Recognition of a SnoaL-like protein by a helical minibinder

A lone tryptophan, the largest side chain at the site, sits on a helix of the target, a SnoaL-like domain-containing protein from Mycobacteriales. The rest of the site is largely nonpolar, with a few arginines and hydroxyl groups. The binder is a helical miniprotein of 73 residues. All structures and effects on binding described here come from computed models of the complex, and none is measured.

Target sequence: MDTAQDQAAATDVVAAFRTATTTADFDTLMDLLTEDAALTSPLSGRMVFRGKDDLRVLLTAAYGGLSGLRWTDEIGDGNRRVLLAEASVGPFRLTEALVLDLADDGRIRGLSPHLRPWLTLTAVAVRLAPGLFKHPGVLRRAMRGAATP

Starting binder sequence: NDEDEEVDRSLAEFYRAFIRLPEGGFPEEGFREFIRAFRRAVDRLDPEEAENFAEFALIMLLMALALDLLRQQ

A model of the two together, with the target as the first chain:
């Protein structure tokens, strides 16, 4: 990262991420990720989802299942940002703190969601089921964690 | 390959047992099916994968118990 223009590009990517998630534009969302992007499960740091194919399944199911998604704050600069959000899953409220790690070109290389309350996180886990049934290898690969290069 | 497909099938069965826990009653048939599916999945995993899965499965069981308690109110 070498200029104010690089920081502006990163800010533009984060803004596009917020728009893509609130409008359910998952094609655009995938373009914002690096090819090797990784998401650490909010349930366990031992489960890490890697690569755009698996992340599309996960993010489509997770953000597609939210209603009323609002990004309420952004903290940080440079290559690490924390985005705060509110949303609902059915009748249950959800808050999220999402840590984004950005590559030098501004695209998202890492996503680390933290969700509350625990009961609503459970509802999210239930709503992931159809995507996981359609794409059975996703869980197997995530259970291997950081075993791949 | 055939091993990966068997693992995937076992994990899918486990996840299905998880989402069906409240329907089967707890601790009755739903819980037995969940434990059965857990054991079948663990039997397909190497030790490191089994540790990761066991932590995940424990968390999902606690989630299912919480959902079941709320349904009964």
């Amino acid at each position: 990262m070498d200029t104010a223009q690089d920081q502006a590009a990163a800010t533009d990517v984060v803004a596009a991420f917020r728009t893509a998630t609130t409008t359910a534009d998952f094609d655009t969302l995938m373009d914002l990720l690096t090819e090797d992007a990784a998401l650490t499960s909010p349930l366990s740091g031992r489960m890490v989802f890697r690569g755009k194919d698996d992340l599309r399944v996960l993010l489509t199911a997770a953000y597609g299942g939210l209603s009323g998604l609002r990004w309420t704050d952004e903290i940080g600069d440079g290559n690490r940002r924390v985005l705060l959000a509110e949303a609902s899953v059915g009748p249950f409220r959800l808050t999220e703190a999402l840590v984004l790690d950005l590559a030098d070109d501004g695209r998202i290389r890492g996503l680390s969601p933290h969700l509350r309350p625990w009961l609503t996180l459970t509802a999210v886990a239930v709503r992931l089921a159809p995507g996981l049934f359609k794409h059975p290898g996703v869980l197997r690969r995530a259970m291997r964690g950081a075993a791949t290069p | 390959n055939d091993e990966d497909e068997e693992v995937d099938r076992s994990l899918a069965e486990f996840y299905r047992a998880f989402i069906r826990l409240p329907e089967g009653g707890f601790p009755e048939e739903g819980f037995r099916e969940f434990i059965r599916a857990f054991r079948r999945a663990v039997d397909r995993l190497d030790p490191e994968e089994a540790e990761n899965f066991a932590e995940f499965a424990l968390i999902m069981l606690l989630m299912a118990l919480a959902l079941d308690l709320l349904r009964q109110q």

At the outset, the binder's first helix lies against target Phe133, Pro136 and Arg140, while its third runs from target Arg144 past Leu43 to Trp118. Each step applies one or more mutations to the template, the best design so far, and is judged against it.

The first step changes asparagine 52 to histidine in the binder's third helix, and predicted affinity stays about the same. Like the amide, the imidazole rests against target Arg46 and hydrogen bonds to the backbone of Met143, so it appears to fill the same role. Binder Glu55 loses its hydrogen bond to target Ser44. The template keeps asparagine.

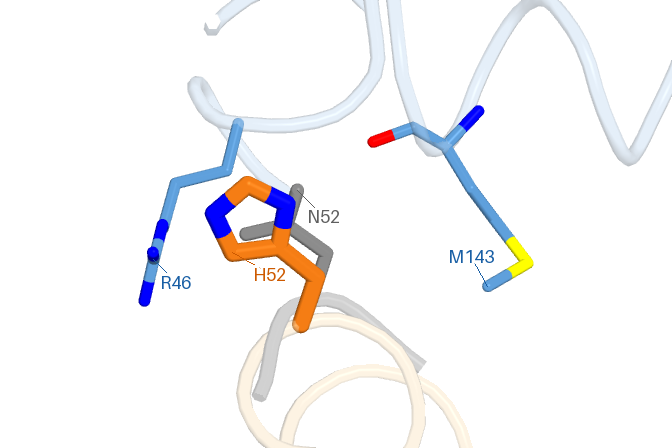
Asparagine 52 to histidine, with the old side chain in gray, the new one in orange, and target Arg46 and Met143 in blue. Each close-up shows one of several predicted models, with close polar atoms joined by dashes; the discussion ignores those that don't recur across predictions.

Mutating alanine 12 to valine, in the first helix, is predicted to strengthen binding. Alanine touches target Phe133, whereas valine meets Pro136, whose nonpolar ring plausibly suits the larger branched side chain. The gain comes even though binder Tyr15 loses its hydrogen bond to the backbone of target Ala125 and its contact with Leu132, and binder Phe18 leaves target Val126. Val12 enters the template.

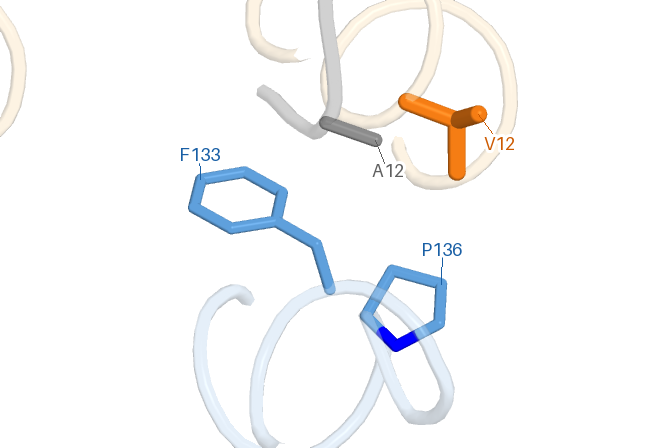
Alanine 12 to valine, beside target Phe133 and Pro136.

With glutamate 48 to valine, early in the third helix, predicted affinity increases. The glutamate has no lasting partner on the target, and the valine only grazes Met143, so direct contacts explain little. Removing a charge near a nonpolar side chain may help. Val48 is carried forward.

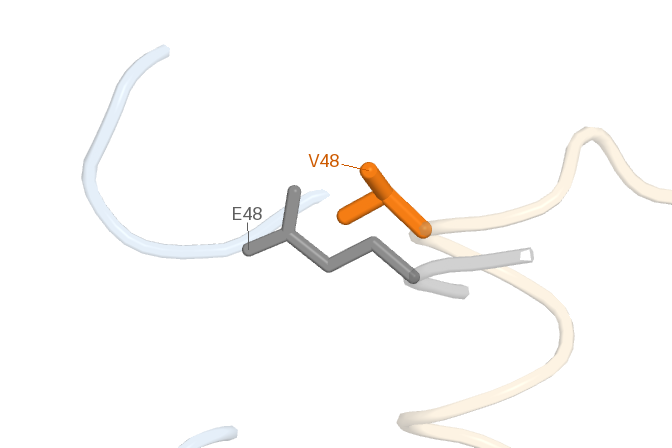
Glutamate 48 to valine, with no target residue near enough to be shown.

The next step changes leucine 45 to isoleucine, in the loop before the third helix, and the modelled interaction gets weaker. Leucine lies against target Met143, but isoleucine makes no sustained contact, and binder Phe14 also parts from target Phe133. The two side chains are isomers, which suggests that shape decides whether the methionine is reached. Leu45 stays.

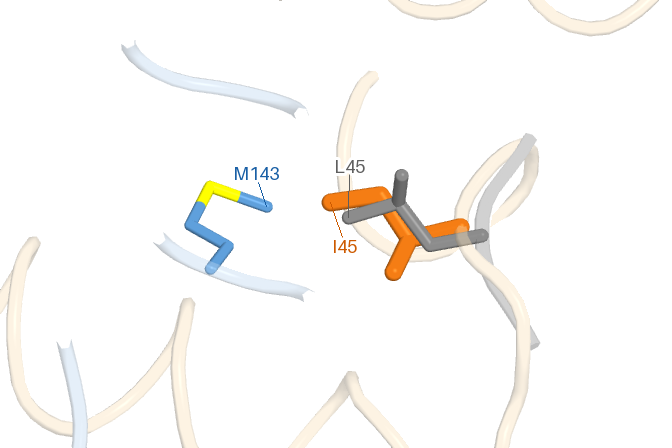
Leucine 45 to isoleucine, near target Met143.

Four mutations then come together: leucine 11 to alanine, leucine 45 to methionine, asparagine 52 to aspartate and phenylalanine 56 to tyrosine. Predicted affinity falls sharply. In the template, binder Leu11, Leu45 and Asn52 all touch target Met143, while Phe56, in the third helix, sits among target Met47, Phe133 and Leu139. The variant cannot be placed reliably on the target, so its contacts are unknown. Lost bulk at position 11 or a hydroxyl in nonpolar surroundings at 56 could be costly, but no single mutation can be blamed. None is kept.

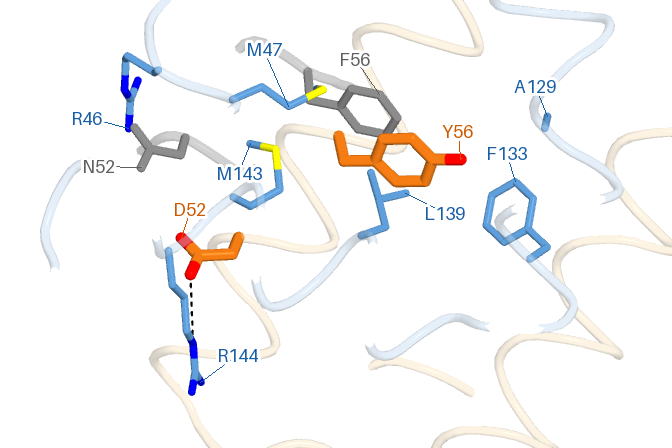
Phenylalanine 56 to tyrosine and asparagine 52 to aspartate, with target residues including Arg46, Met47, Phe133, Leu139 and Met143.

Changing methionine 63 to phenylalanine, further along the third helix, gives what is expected to be a stronger binder. Methionine contacts target Leu43, Trp118, Thr122 and Ala125. The ring keeps Thr122 but otherwise takes new partners, Phe92, Leu119, Ala123 and Val126, and binder Ile59 now reaches Thr122 too. A flat, rigid side chain probably fits well where the target's helix meets the strand bearing Phe92. The template acquires Phe63.

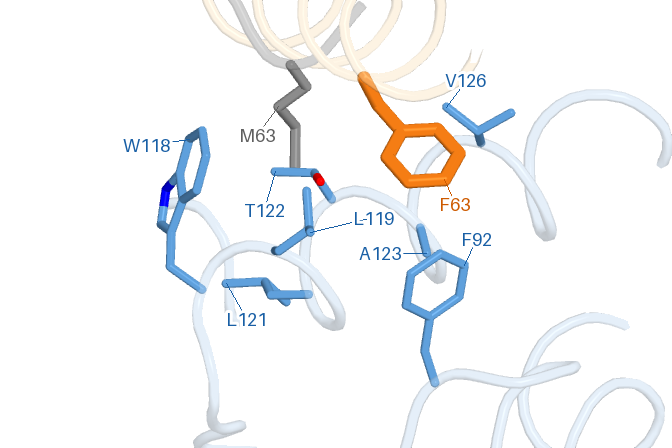
Methionine 63 to phenylalanine, among target residues including Phe92, Trp118, Thr122, Ala123 and Val126.

One step combines valine 7 to isoleucine, glutamate 23 to alanine and isoleucine 59 to leucine, and predicted affinity rises. Position 7, in the first helix, leans on target Arg140 before and after, while position 23, in a loop, has no regular partner. In the third helix, Leu59 retains target Leu43 and Thr122 and adds Ala125. Binder Met60 gains target Ala125 and Ala129, though Phe63 lets go of target Leu119. Closer packing over the small alanines is a reasonable explanation, but the mutations are not tested separately. All three are retained.

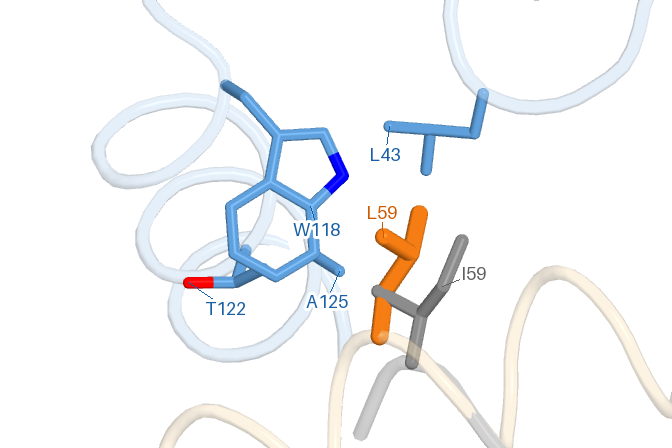
Isoleucine 59 to leucine, with target Leu43, Trp118, Thr122 and Ala125.

Shortening glutamate 55 to aspartate, in the third helix, leaves the modelled interaction essentially unchanged. Either carboxylate lies against target Ser44 and hydrogen bonds to it, so this loop residue seems accessible at both lengths. Binder Phe56 picks up target Ala129 without evident benefit. The template is unaltered.

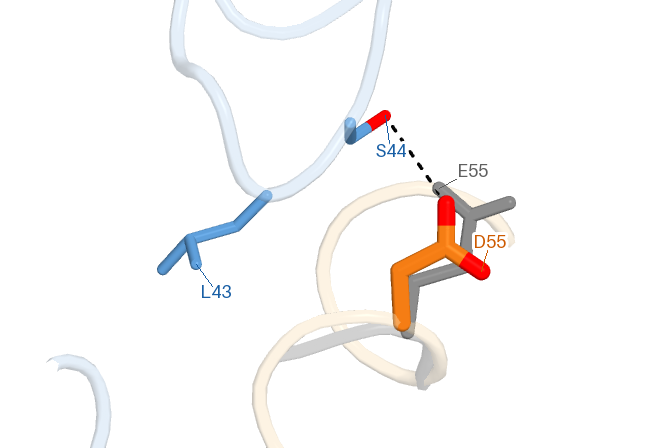
Glutamate 55 to aspartate, next to target Leu43 and Ser44.

After the mutation of alanine 66 to arginine, late in the third helix, predicted affinity holds level. Alanine has no persistent contact in this template, and arginine merely brushes target Phe92 and Leu119, neither of which offers an opposite charge. Alanine remains.

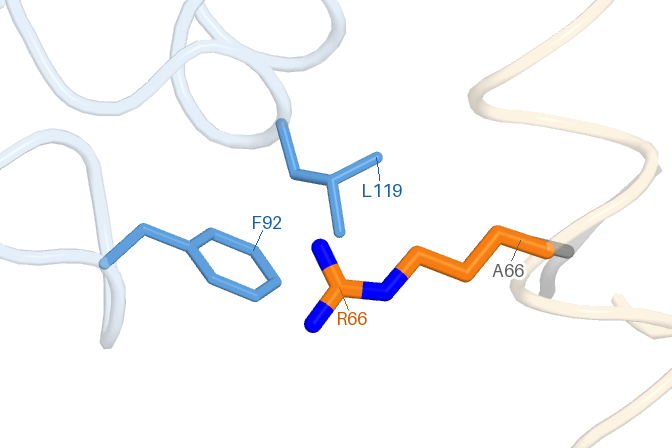
Alanine 66 to arginine, near target Phe92 and Leu119.

Trimming asparagine 52 to alanine is predicted to make little difference to binding. In the current template, asparagine hydrogen bonds to target Ser44 and the backbone of Met143, and lies against Arg46, Met47 and Met143. Alanine preserves only the nonpolar contact with Met143, while binder Glu51 settles against target Arg46. The hydrogen bonds may do little more than repay the cost of taking the amide out of water. The mutation is not adopted here.

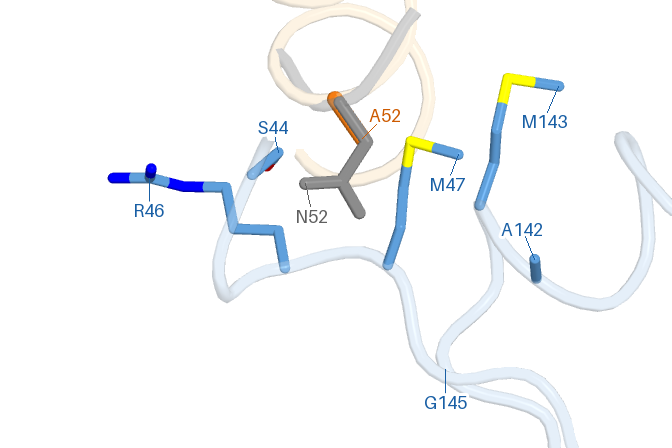
Asparagine 52 to alanine, with target residues including Ser44, Arg46, Met47 and Met143.

When the first helix is mutated from leucine 11 to isoleucine, the modelled interaction gets much weaker. Leucine spans target Phe133, Pro136 and Met143, whereas isoleucine touches Pro136 and Leu139. Some contacts form elsewhere, but binder Leu59 loses target Ala125 and binder Met60 loses target Ala129. Branching next to the backbone may therefore alter how both helices sit on the target. The template keeps Leu11.

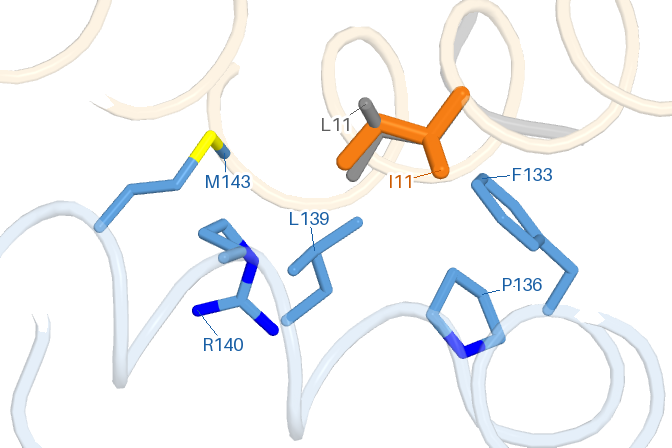
Leucine 11 to isoleucine, amid target Phe133, Pro136, Leu139, Arg140 and Met143.

Enlarging valine 48 to isoleucine has no appreciable effect on predicted affinity. Both side chains only skim target Met143 and Arg144, so the added carbon apparently finds little to cover at this edge of the interface. Valine is retained.

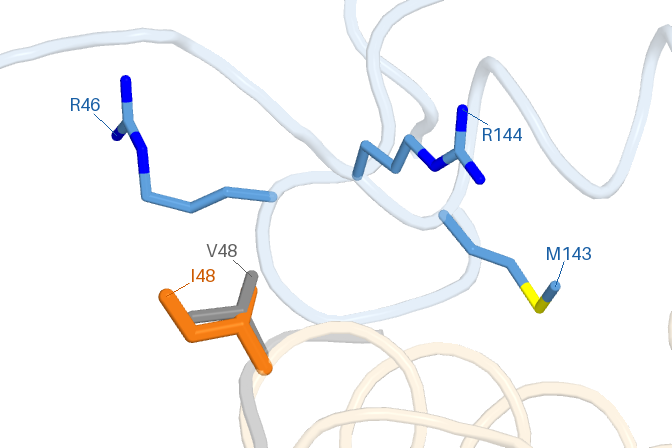
Valine 48 to isoleucine, near target Arg46, Met143 and Arg144.

The mutation of tyrosine 15 to phenylalanine, in the first helix, is predicted to weaken binding. Tyrosine covers target Ala129, Pro130 and Phe133. Without its hydroxyl, the ring leaves Pro130 and adds Leu132 and Leu139, while binder Leu11, Phe14 and Phe56 all lose target Phe133, which binder Val12 gains. The tyrosine makes no hydrogen bond to the target in this template, so its hydroxyl may instead favor a ring position that leaves room for its neighbors. Tyr15 stays.

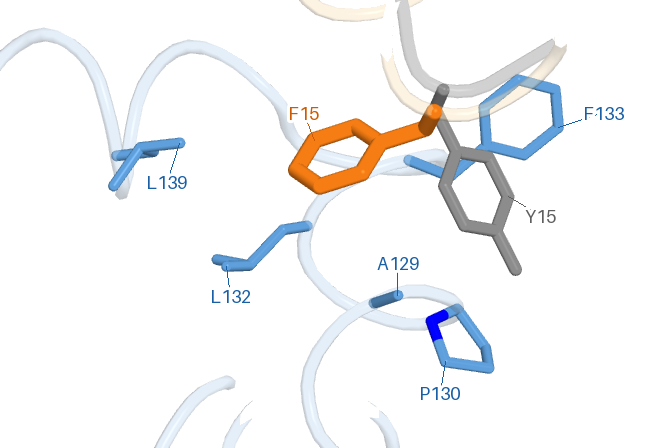
Tyrosine 15 to phenylalanine, with target Ala129, Pro130, Leu132, Phe133 and Leu139.

Another step joins arginine 44 to leucine, leucine 62 to threonine and phenylalanine 63 to histidine, and predicted affinity scarcely moves. Binder position 44, in the second helix, engages the target in neither form. In the third helix, Thr62 keeps the leucine's contact with target Trp118 and adds Thr122. His63 meets the same target residues as phenylalanine, Phe92, Thr122, Ala123 and Val126, and hydrogen bonds to Thr122 and the backbone of Ala123. Another flat ring thus seems acceptable, although opposing effects could be cancelling. The template does not change.

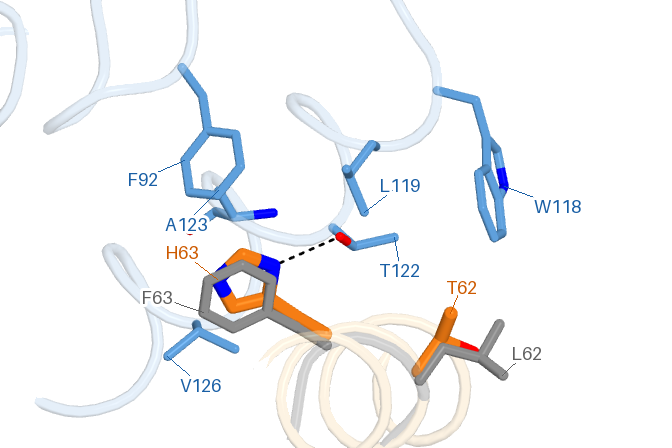
Phenylalanine 63 to histidine and leucine 62 to threonine, with target residues including Phe92, Trp118, Thr122 and Ala123.

With phenylalanine 63 to leucine, predicted affinity decreases. Leucine still meets Thr122, Ala123 and Val126 on the target's helix but misses Phe92 on the strand, suggesting that nonpolar character cannot replace the reach of a ring. Other losses include the contact of binder Phe18 with target Val126 and the hydrogen bond from binder Glu55 to target Ser44. Phenylalanine is kept.

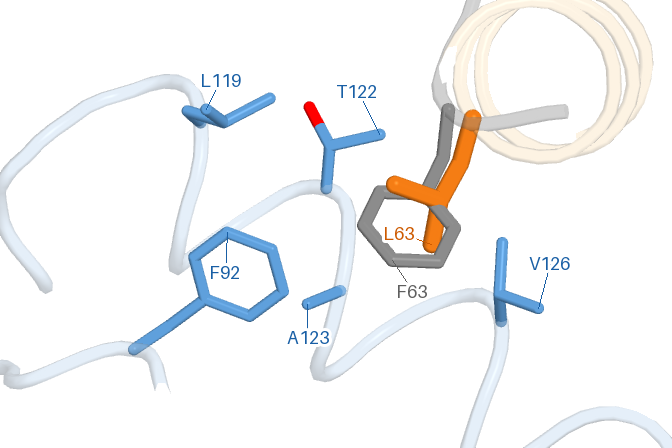
Phenylalanine 63 to leucine, beside target Phe92, Leu119, Thr122, Ala123 and Val126.

The third helix next receives asparagine 52 to alanine, glutamate 55 to aspartate, leucine 62 to threonine and leucine 70 to lysine. The modelled interaction gets stronger. Ala52 gives up the amide's hydrogen bonds yet stays against target Arg46, Met47 and Met143. Asp55 maintains the bond to target Ser44, Thr62 touches target Thr122 as well as Trp118, and position 70 has no stable contact before or after. Binder Glu51 gains target Arg46, and binder Phe56 gains target Ala129.

The mutations at 52 and 55 are each neutral alone, and Thr62 has appeared only in a neutral combination. Several smaller side chains may together let the helix settle more snugly, and lysine may suit an exposed position, but their contributions cannot be separated. All four pass into the template.

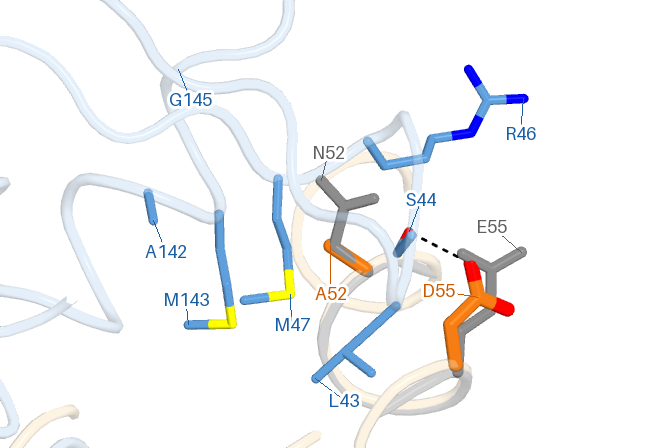
Asparagine 52 to alanine and glutamate 55 to aspartate, with target residues including Ser44, Arg46, Met47 and Met143.

A variant carrying leucine 67 to glutamate, toward the end of the third helix, is expected to bind about as well as the template. Leucine has no consistent partner by this stage, and glutamate comes only fleetingly against target Phe92, so its charge can probably remain in water. Leu67 is left in place.

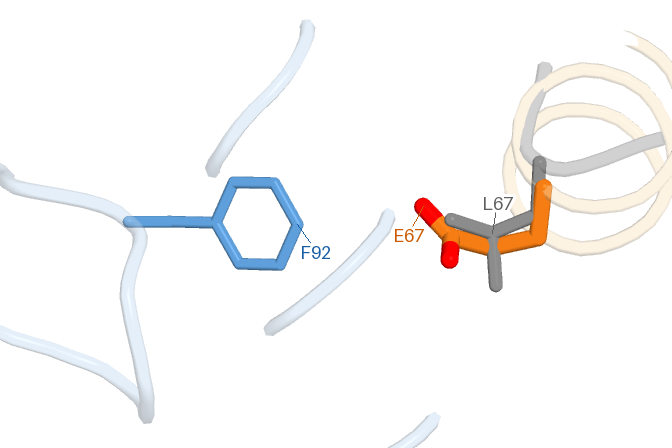
Leucine 67 to glutamate, near target Phe92.

Changing phenylalanine 63 to isoleucine is predicted to weaken binding greatly. Isoleucine holds target Thr122 and Val126 but loses both Phe92 and Ala123. Binder Phe18, Phe53 and Phe56 also separate from target Val126, Phe133 and Leu132, respectively, and a new salt bridge from binder Asp55 to target Arg46 does not compensate. A side chain that lacks a ring and also branches beside the backbone appears to fit even less well than leucine. The template retains Phe63.

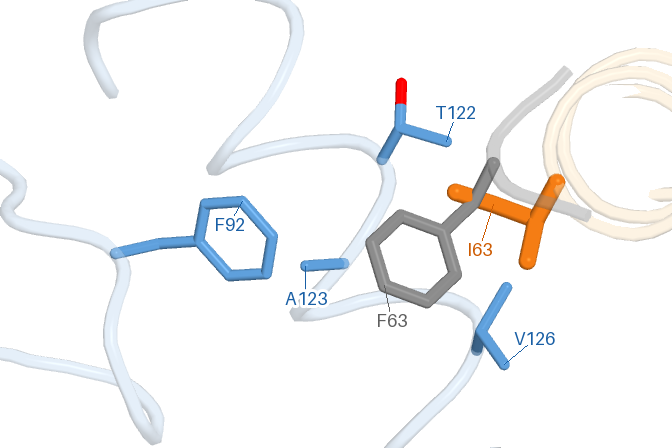
Phenylalanine 63 to isoleucine, with target Phe92, Thr122, Ala123 and Val126.

Mutating tyrosine 15 to aspartate yields what is expected to be a weaker binder. The short, charged side chain touches target Phe133 but no longer covers Ala129 or Pro130, a likely source of the loss. Salt bridges also rearrange: binder Asp4 and Asp8 lose theirs to target Arg144 and Arg140, respectively, while binder Asp46 and Glu49 gain them. The mutation is dropped.

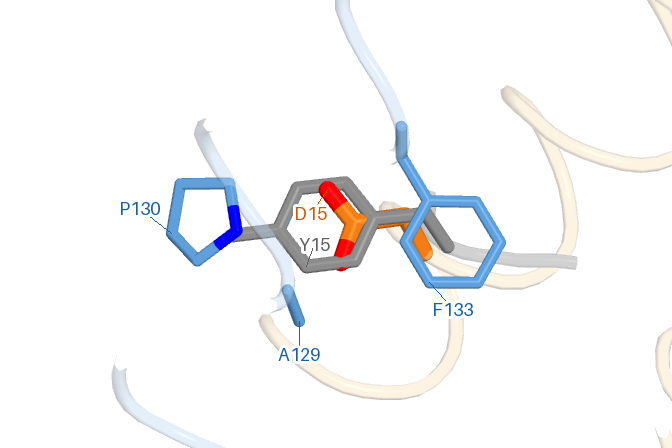
Tyrosine 15 to aspartate, beside target Ala129, Pro130 and Phe133.

The best design overall is the template formed when Ala52, Asp55, Thr62 and Lys70 join the earlier Ile7, Val12, Ala23, Val48, Leu59 and Phe63. Its interface is modelled with confidence, and it is expected to be a much stronger binder than the starting design.

Final binder sequence: NDEDEEIDRSLVEFYRAFIRLPAGGFPEEGFREFIRAFRRAVDRLDPVEAEAFADFALLMLTFALALDLKRQQ

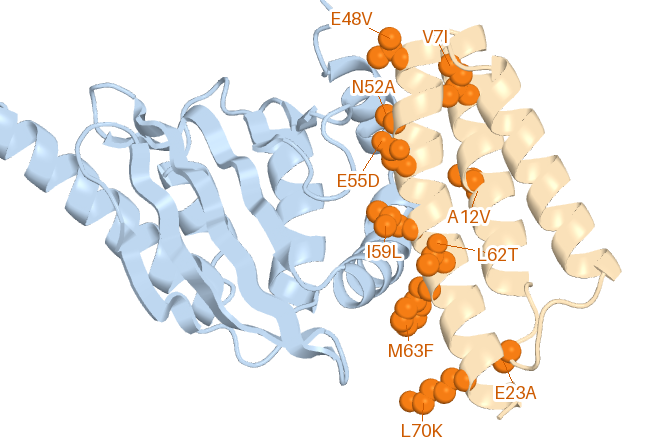
The final complex, with the target in pale blue, the binder in pale orange and the side chains that differ from the start as orange spheres.

The predictions favor a binder that covers this target's nonpolar helical surface with closely fitted side chains. Around target Phe133, Pro136 and Met143, they prefer leucine at binder positions 11 and 45, valine at 12 and tyrosine at 15. Binder Phe53, Phe56, Leu59 and Met60 supply the nonpolar middle of the interface, though none is tested alone. Position 63 does best with a flat ring that reaches target Phe92, and phenylalanine is the best-supported choice.

Around this core, the favored design sets acidic residues at 4, 8, 49 and 51 against the target's arginines, and a carboxylate at 55 against target Ser44. It prefers valine or isoleucine to glutamate at 48, and benefits from a combination that includes smaller residues at 52, 55 and 62. Peripheral positions 66 and 67 tolerate charge. The predictions argue against isoleucine at 11, 45 or 63, against leucine at 63, and against trading Tyr15 for phenylalanine or aspartate.